# Nanobody design against the bacterial UPF0235 protein ENI97_07725

The starting design was a nanobody (VHH) of 119 residues that sat mainly against the proline-rich C-terminal loop of its target, the bacterial UPF0235 protein ENI97_07725. All structures and effects described here were computed, not measured by experiment.

Target sequence: MSANWYRWQDDTLTLWLRVQPKASRDEIIGPSDDGQRGMSLKIRITAPPVDGQANTQLIKFLAKSFGVAKSRVRIVAGDNGRHKQVRIHSPTRLPPTVPPAE

Starting nanobody: QVKLQESGGGLVQPGESLTLSCAVSVRDFSKYHLGWYRQAPGKQREMVASISSDGIGAYLDSVKGRFTVSRDNTKNTVKLQMNSLKPEDTAIYYCNAHYATIPRKKGYWGQGTQVTVSS

Folding the sequences together gives this model.
């Protein structure tokens, strides 16, 4: 069974995110319908969407949430938009919305 | 062997309710995140609801207020209460369990139960 908000390739987890900046707290909301993109993982980030601040906070938040150093979290597409593709190498924790590899 | 067994699906009319249940035969059930997914013909699988090992529920926007997920750590079950059902809720519903803190530990999926909402 496949989903389009996450994908595993060996120990690397790819996430397709929809990021809501300027939130009251950082949190993973869950899968959300993203139109023709399919499903994205909706995430709220406290930082404003200026000068890379949202990207910096997103990387910090994901590193903490998935239990890795920030260097293991990379934004690989969508750097300037709300729709981002992120890779996380060898996570040590998973949220309920992201199952492990099958 | 780990088994996830869904029950409670069926044919109902719009506006009616169903309760899905999933029995999960793992040790240390309380350490698992649990979820309900659905897939309609010709559509991609979508997560409907999840409940963390700590008991925190989350929902797909289109089911918020109508669906409620719950878990019982003494009976090793997760339930999905589905109220005010609509034809667009028609799908095969699957339960899922995965370990919260060991991502390489295999997750588990049920075989699914059909929910059909028709006028």

Numbering is sequential along each chain and follows no antibody scheme. The nanobody's His33, in CDR1, hydrogen-bonded to the backbone of target Leu94, while Ser50 in CDR2 rested against target Pro96. In CDR3, His98 lay across the loop, Ala100 paired its backbone with that of target Leu94, and Pro103 covered target Thr92 to Leu94. From the framework, Met47 met target Trp5, Pro31 and Thr97, and Arg45 and Trp109 touched target Met1.

## Arg104Lys

The first trial exchanged one positive side chain for another at Arg104 in CDR3, which had no lasting contact with the target. The prediction was essentially unchanged, and the starting design remained the current lead. Lysine found no steady partner either, suggesting that arginine's guanidinium group contributed nothing special.

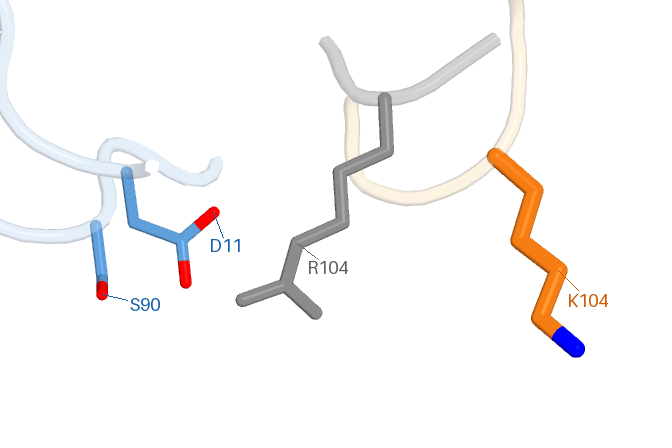
Arg104Lys is shown with target Asp11 and Ser90, with the old side chain in gray, the new one in orange and target residues in blue. Dashes in these pictures mark polar contacts in a single prediction; some don't hold up in repeat predictions, and the text doesn't count them.

## Arg104Tyr

The same unengaged arginine was next changed to an uncharged, aromatic tyrosine. This variant came out behind in the prediction and was dropped. It could not be placed reliably on the target, a result that the contacts did not explain.

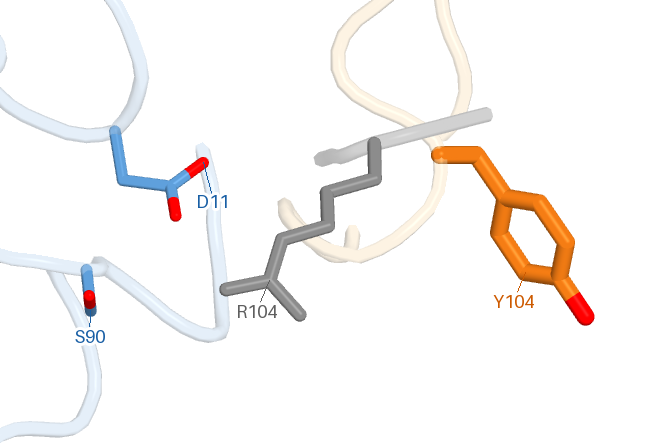
Arg104Tyr is laid onto the earlier design's pose, with target Asp11 and Ser90.

## Ser52Thr

Ser52 in CDR2 only grazed target Pro96, and threonine added a methyl group while keeping the hydroxyl. The predicted loss was large, so serine stayed. The variant had no dependable binding position, possibly because a side chain branching so near the backbone fitted poorly there.

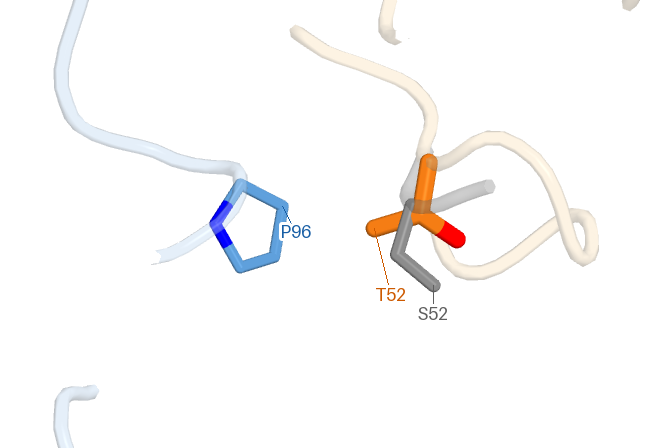
Ser52Thr is shown with target Pro96.

## Ala100Trp

The nanobody's Ala100, which held target Leu94 through a hydrogen bond between backbones, was changed to tryptophan. The modelled interaction got much weaker, and the change was discarded. No convincing arrangement of the complex emerged. The bulky indole may have kept the two main chains from approaching closely.

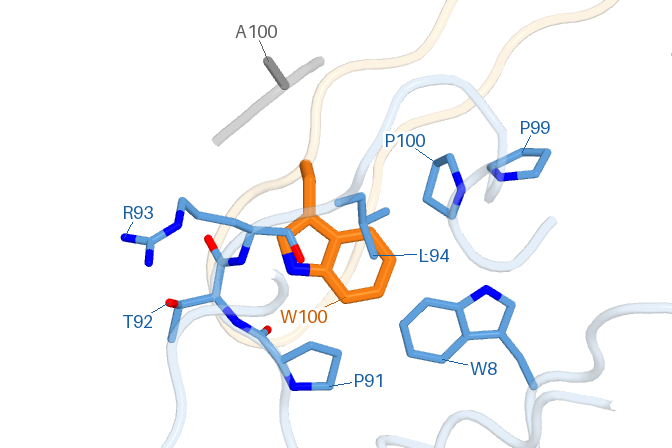
Ala100Trp is overlaid on the earlier pose, with target Trp8, Pro91 to Leu94, Pro99 and Pro100.

## His98Phe

His98 in CDR3 touched target Leu94, Pro96, Pro99 and Pro100, and hydrogen-bonded to the backbone at target Pro95 and Val98. Phenylalanine put a nonpolar ring in its place. The result was a predicted gain, and this variant became the current lead.

Phe98 gave up the hydrogen bonds, but kept the packing contacts and also lay against target Val98. Aromatic faces stack well on proline rings, and this stretch of the target was largely hydrophobic. Better nonpolar packing probably outweighed the lost polar bonds.

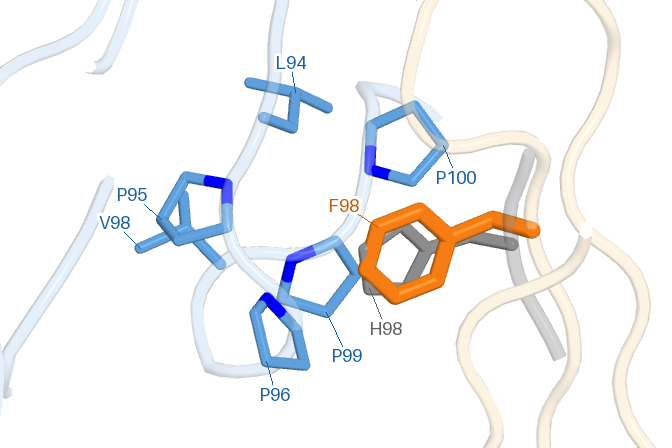
His98Phe is shown with target Leu94, Pro95, Pro96, Val98, Pro99 and Pro100.

## Phe98Val

The new Phe98, lying across the target's leucine, valine and prolines, was changed to the smaller, branched valine. This was expected to reduce affinity sharply, and phenylalanine was retained. The nanobody no longer had a well-defined placement. Hydrophobicity alone seemed insufficient, since valine lacks the reach and flat face of a ring.

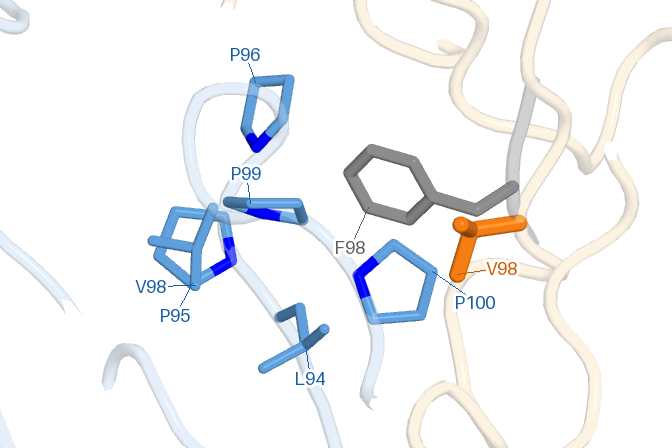
Phe98Val is shown with target Leu94 to Pro96 and Val98 to Pro100.

## Ser50His

Ser50 in CDR2, which rested against target Pro96, was enlarged to histidine. The variant fell far behind the current lead in the prediction. His50 touched both Pro96 and Thr97 of the target, but the nanobody shifted and its framework Asp61 lost contact with target Ser32. The ring probably needed more room than the site offered, so that the added local contact came at the expense of the overall fit.

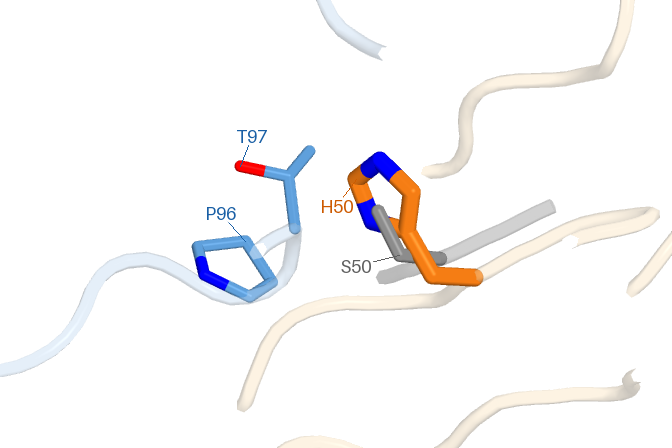
Ser50His is shown with target Pro96 and Thr97.

## His33Trp

In the current lead, His33 of CDR1 hydrogen-bonded to the backbone of target Leu94 and leaned on target Pro96. Changing it to tryptophan brought a large predicted loss, and histidine stayed. The variant's position on the target was uncertain. Tryptophan can also donate a hydrogen bond, but its larger ring system probably could not present the donor in the same place.

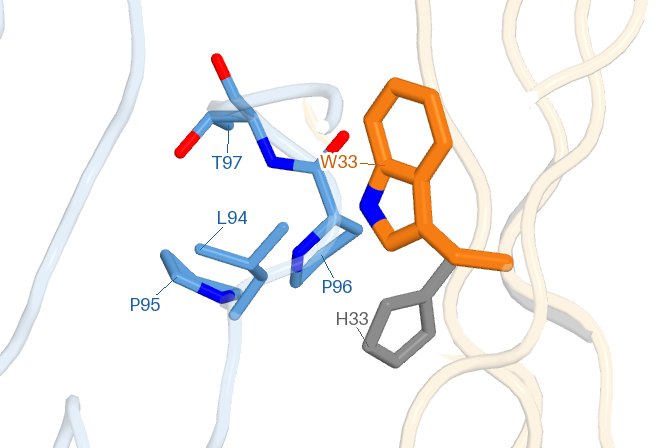
His33Trp is laid onto the earlier pose, with target Leu94 to Thr97.

## His33Met

Flexible methionine then replaced the same histidine beside target Leu94 and Pro96. The modelled interaction became far weaker, leaving the current lead in place. No trustworthy docking arrangement was found. Methionine's side chain can pack against a proline but cannot donate a hydrogen bond, which suggested that the polar link to the target backbone mattered.

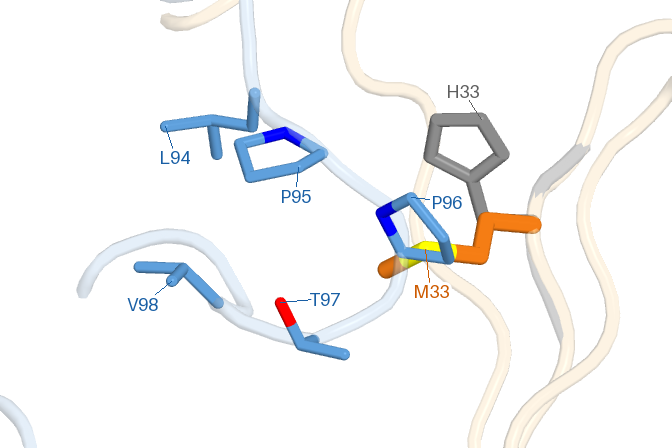
His33Met is superimposed on the earlier pose, with target Leu94 to Val98.

## His33Asn

Asparagine, a compact amide, was also tried in place of the nanobody's His33, facing target Leu94 and Pro96. It came out ahead in the prediction and joined Phe98 in the current lead.

Asn33 preserved both the hydrogen bond and the proline contact. Farther away, the nanobody's Tyr59 and Asp61 gained backbone-to-backbone hydrogen bonds with target Ile29 and Pro31, respectively, and its Leu60 moved from target Met39 to Pro31. An amide nitrogen can stand in for a histidine ring nitrogen as a donor, and the smaller side chain may have let the nanobody settle against this target strand.

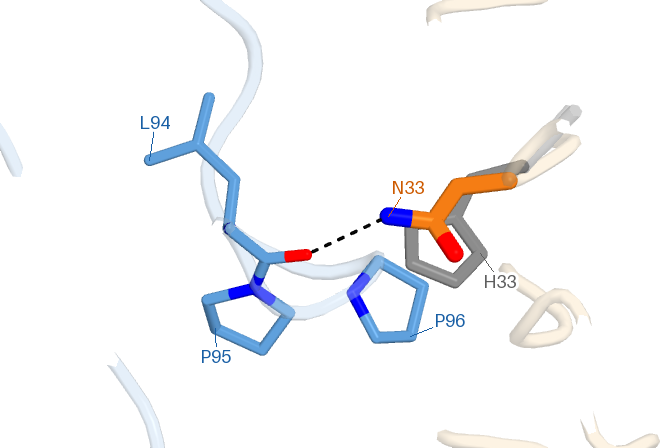
His33Asn is shown with target Leu94, Pro95 and Pro96.

## Ser50Thr

The nanobody's Ser50, still against target Pro96, was changed to threonine. The predicted loss was large, and serine was kept. Thr50 maintained the proline contact, but the backbone bonds from the nanobody's Tyr59 and Asp61 to the target strand disappeared. As with histidine, extra bulk here seemed to disturb the fit elsewhere, even when it amounted to one methyl group.

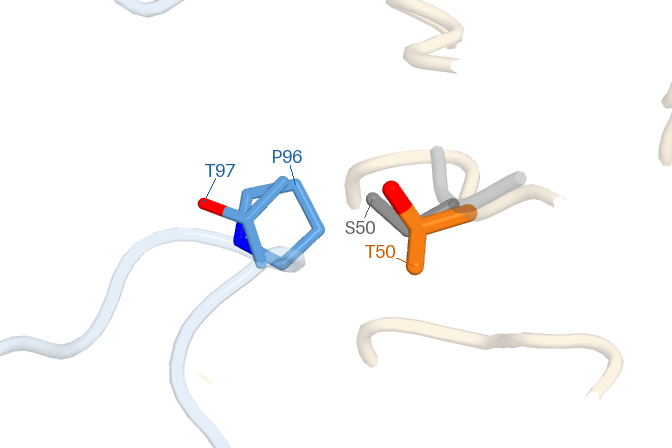
Ser50Thr is shown with target Pro96 and Thr97.

## Asn33Gly

This trial removed the side chain of the nanobody's Asn33, which bonded to target Leu94 and touched target Pro96. The change was expected to reduce affinity greatly and was not adopted. The glycine variant had no clear binding position. Small size alone therefore seemed inadequate, and the variants at this position together pointed to a need for a compact hydrogen-bond donor.

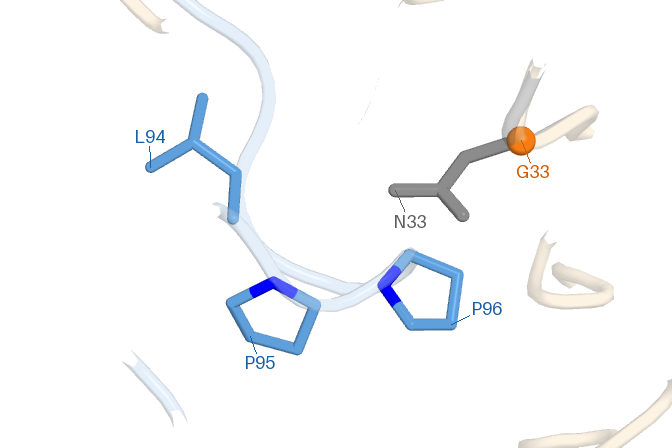
Asn33Gly is laid onto the earlier pose, with target Leu94, Pro95 and Pro96.

## Ser52Glu

Ser52 in CDR2, which by now sat against target Pro96, was changed to the longer, negatively charged glutamate. The modelled interaction got much weaker, so the current lead stood. Glu52 made no persistent contact with the target. A proline ring offers a carboxylate little in return for lost water, and the earlier threonine result suggested that size also counted.

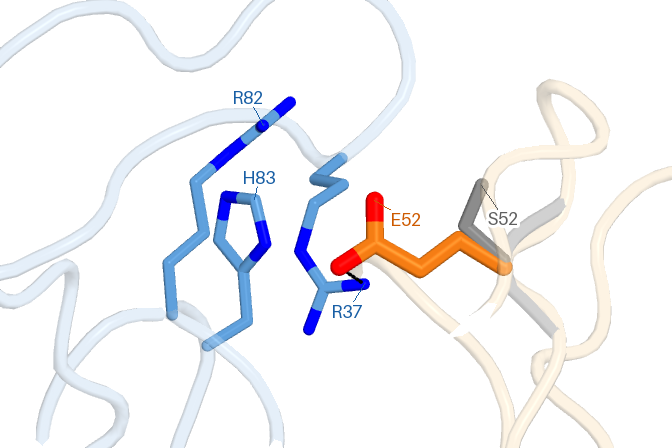
Ser52Glu is shown with the old binder laid onto the new pose, alongside target Arg37, Arg82 and His83.

## Ala100Lys

Long, positively charged lysine replaced the nanobody's Ala100, the backbone partner of target Leu94. The prediction put this variant far behind, and alanine was retained. The backbone hydrogen bond survived, so the contacts did not account for the loss. Taken with tryptophan, the result suggested a poor tolerance for large side chains here.

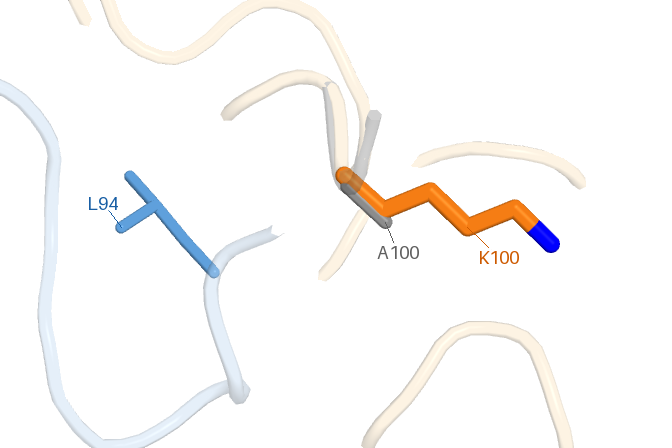
Ala100Lys is shown with target Leu94.

## Phe98Thr

The nanobody's Phe98, which covered target Leu94, Val98 and the nearby prolines, was changed to small, polar threonine. A large predicted loss followed, and the change was set aside. As with the similarly shaped valine, the complex had no reliable geometry, supporting the inference that this surface needed a ring.

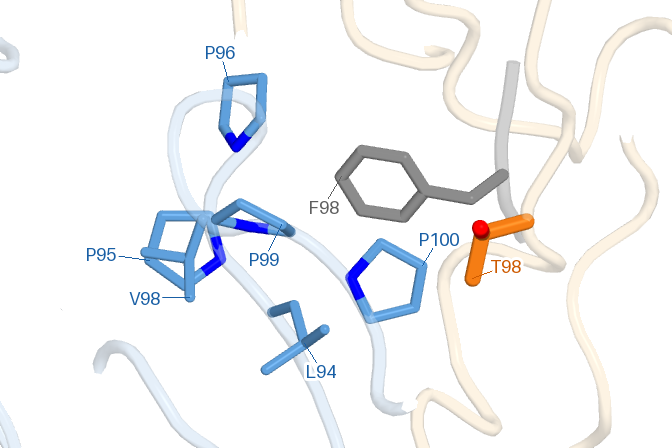
Phe98Thr is shown with target Leu94 to Pro96 and Val98 to Pro100.

## Gly107Gln

Gly107 in CDR3, which only brushed target Pro100, was changed to glutamine. The modelled interaction got stronger, and the variant became the current lead. Gln107 lay against target Pro99 and Pro100, while the nanobody's Pro103 lost its contacts with target Thr92 and Arg93. The gain probably came from covering proline surface that glycine could not reach.

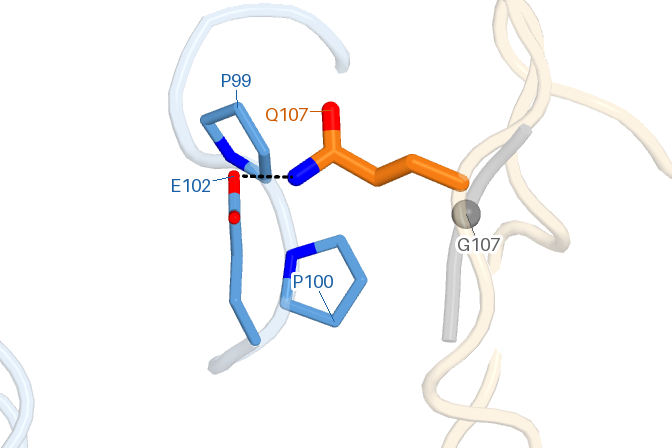
Gly107Gln is shown with target Pro99, Pro100 and Glu102.

## His33Asn, His98Phe and Gly107Gln together

The best design overall carried these three changes. It came out far ahead of the starting design in the prediction, and its interface was modelled with confidence.

Final nanobody: QVKLQESGGGLVQPGESLTLSCAVSVRDFSKYNLGWYRQAPGKQREMVASISSDGIGAYLDSVKGRFTVSRDNTKNTVKLQMNSLKPEDTAIYYCNAFYATIPRKKQYWGQGTQVTVSS

Its CDRs held the target's C-terminal loop, where the nanobody's Ile102 also touched target Pro91, Thr92 and Leu94 and paired its backbone with that of Thr92. A second patch engaged the target strand from Ile29 to Ser32. There, framework Asp61 formed a salt bridge with target Lys42, and framework Lys64 rested on target Ile29, close to the like-charged target Arg44.

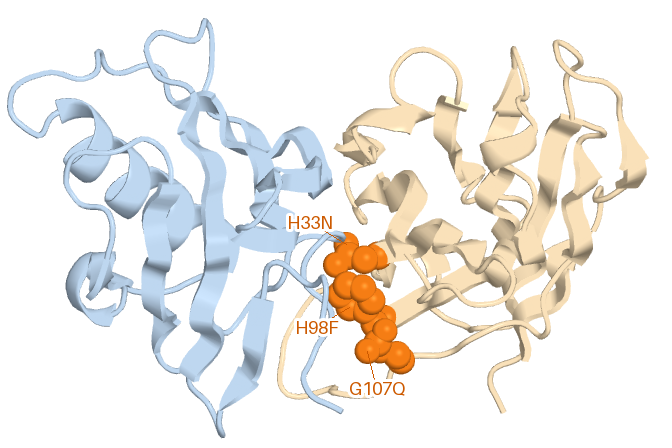
The whole final complex is shown with the target in pale blue, the binder in pale orange and the side chains that differ from the start as orange spheres.

For this target, the predictions favored a binder that covered the loop's prolines and hydrogen-bonded to its backbone. On the nanobody, that meant an aromatic ring at position 98, preferably phenylalanine, a compact donor such as asparagine at 33, and a side chain at 107, such as glutamine, that reached target Pro99 and Pro100. They also favored keeping the small Ser50, Ser52 and Ala100, along with the backbone bonds from Tyr59 and Asp61 to the target strand. Position 104 accepted arginine or lysine but fared worse with tyrosine. The main changes to avoid, according to the predictions, were added bulk at 50, 52 or 100, loss of the ring at 98, and a residue at 33 that was oversized or lacked a side-chain donor.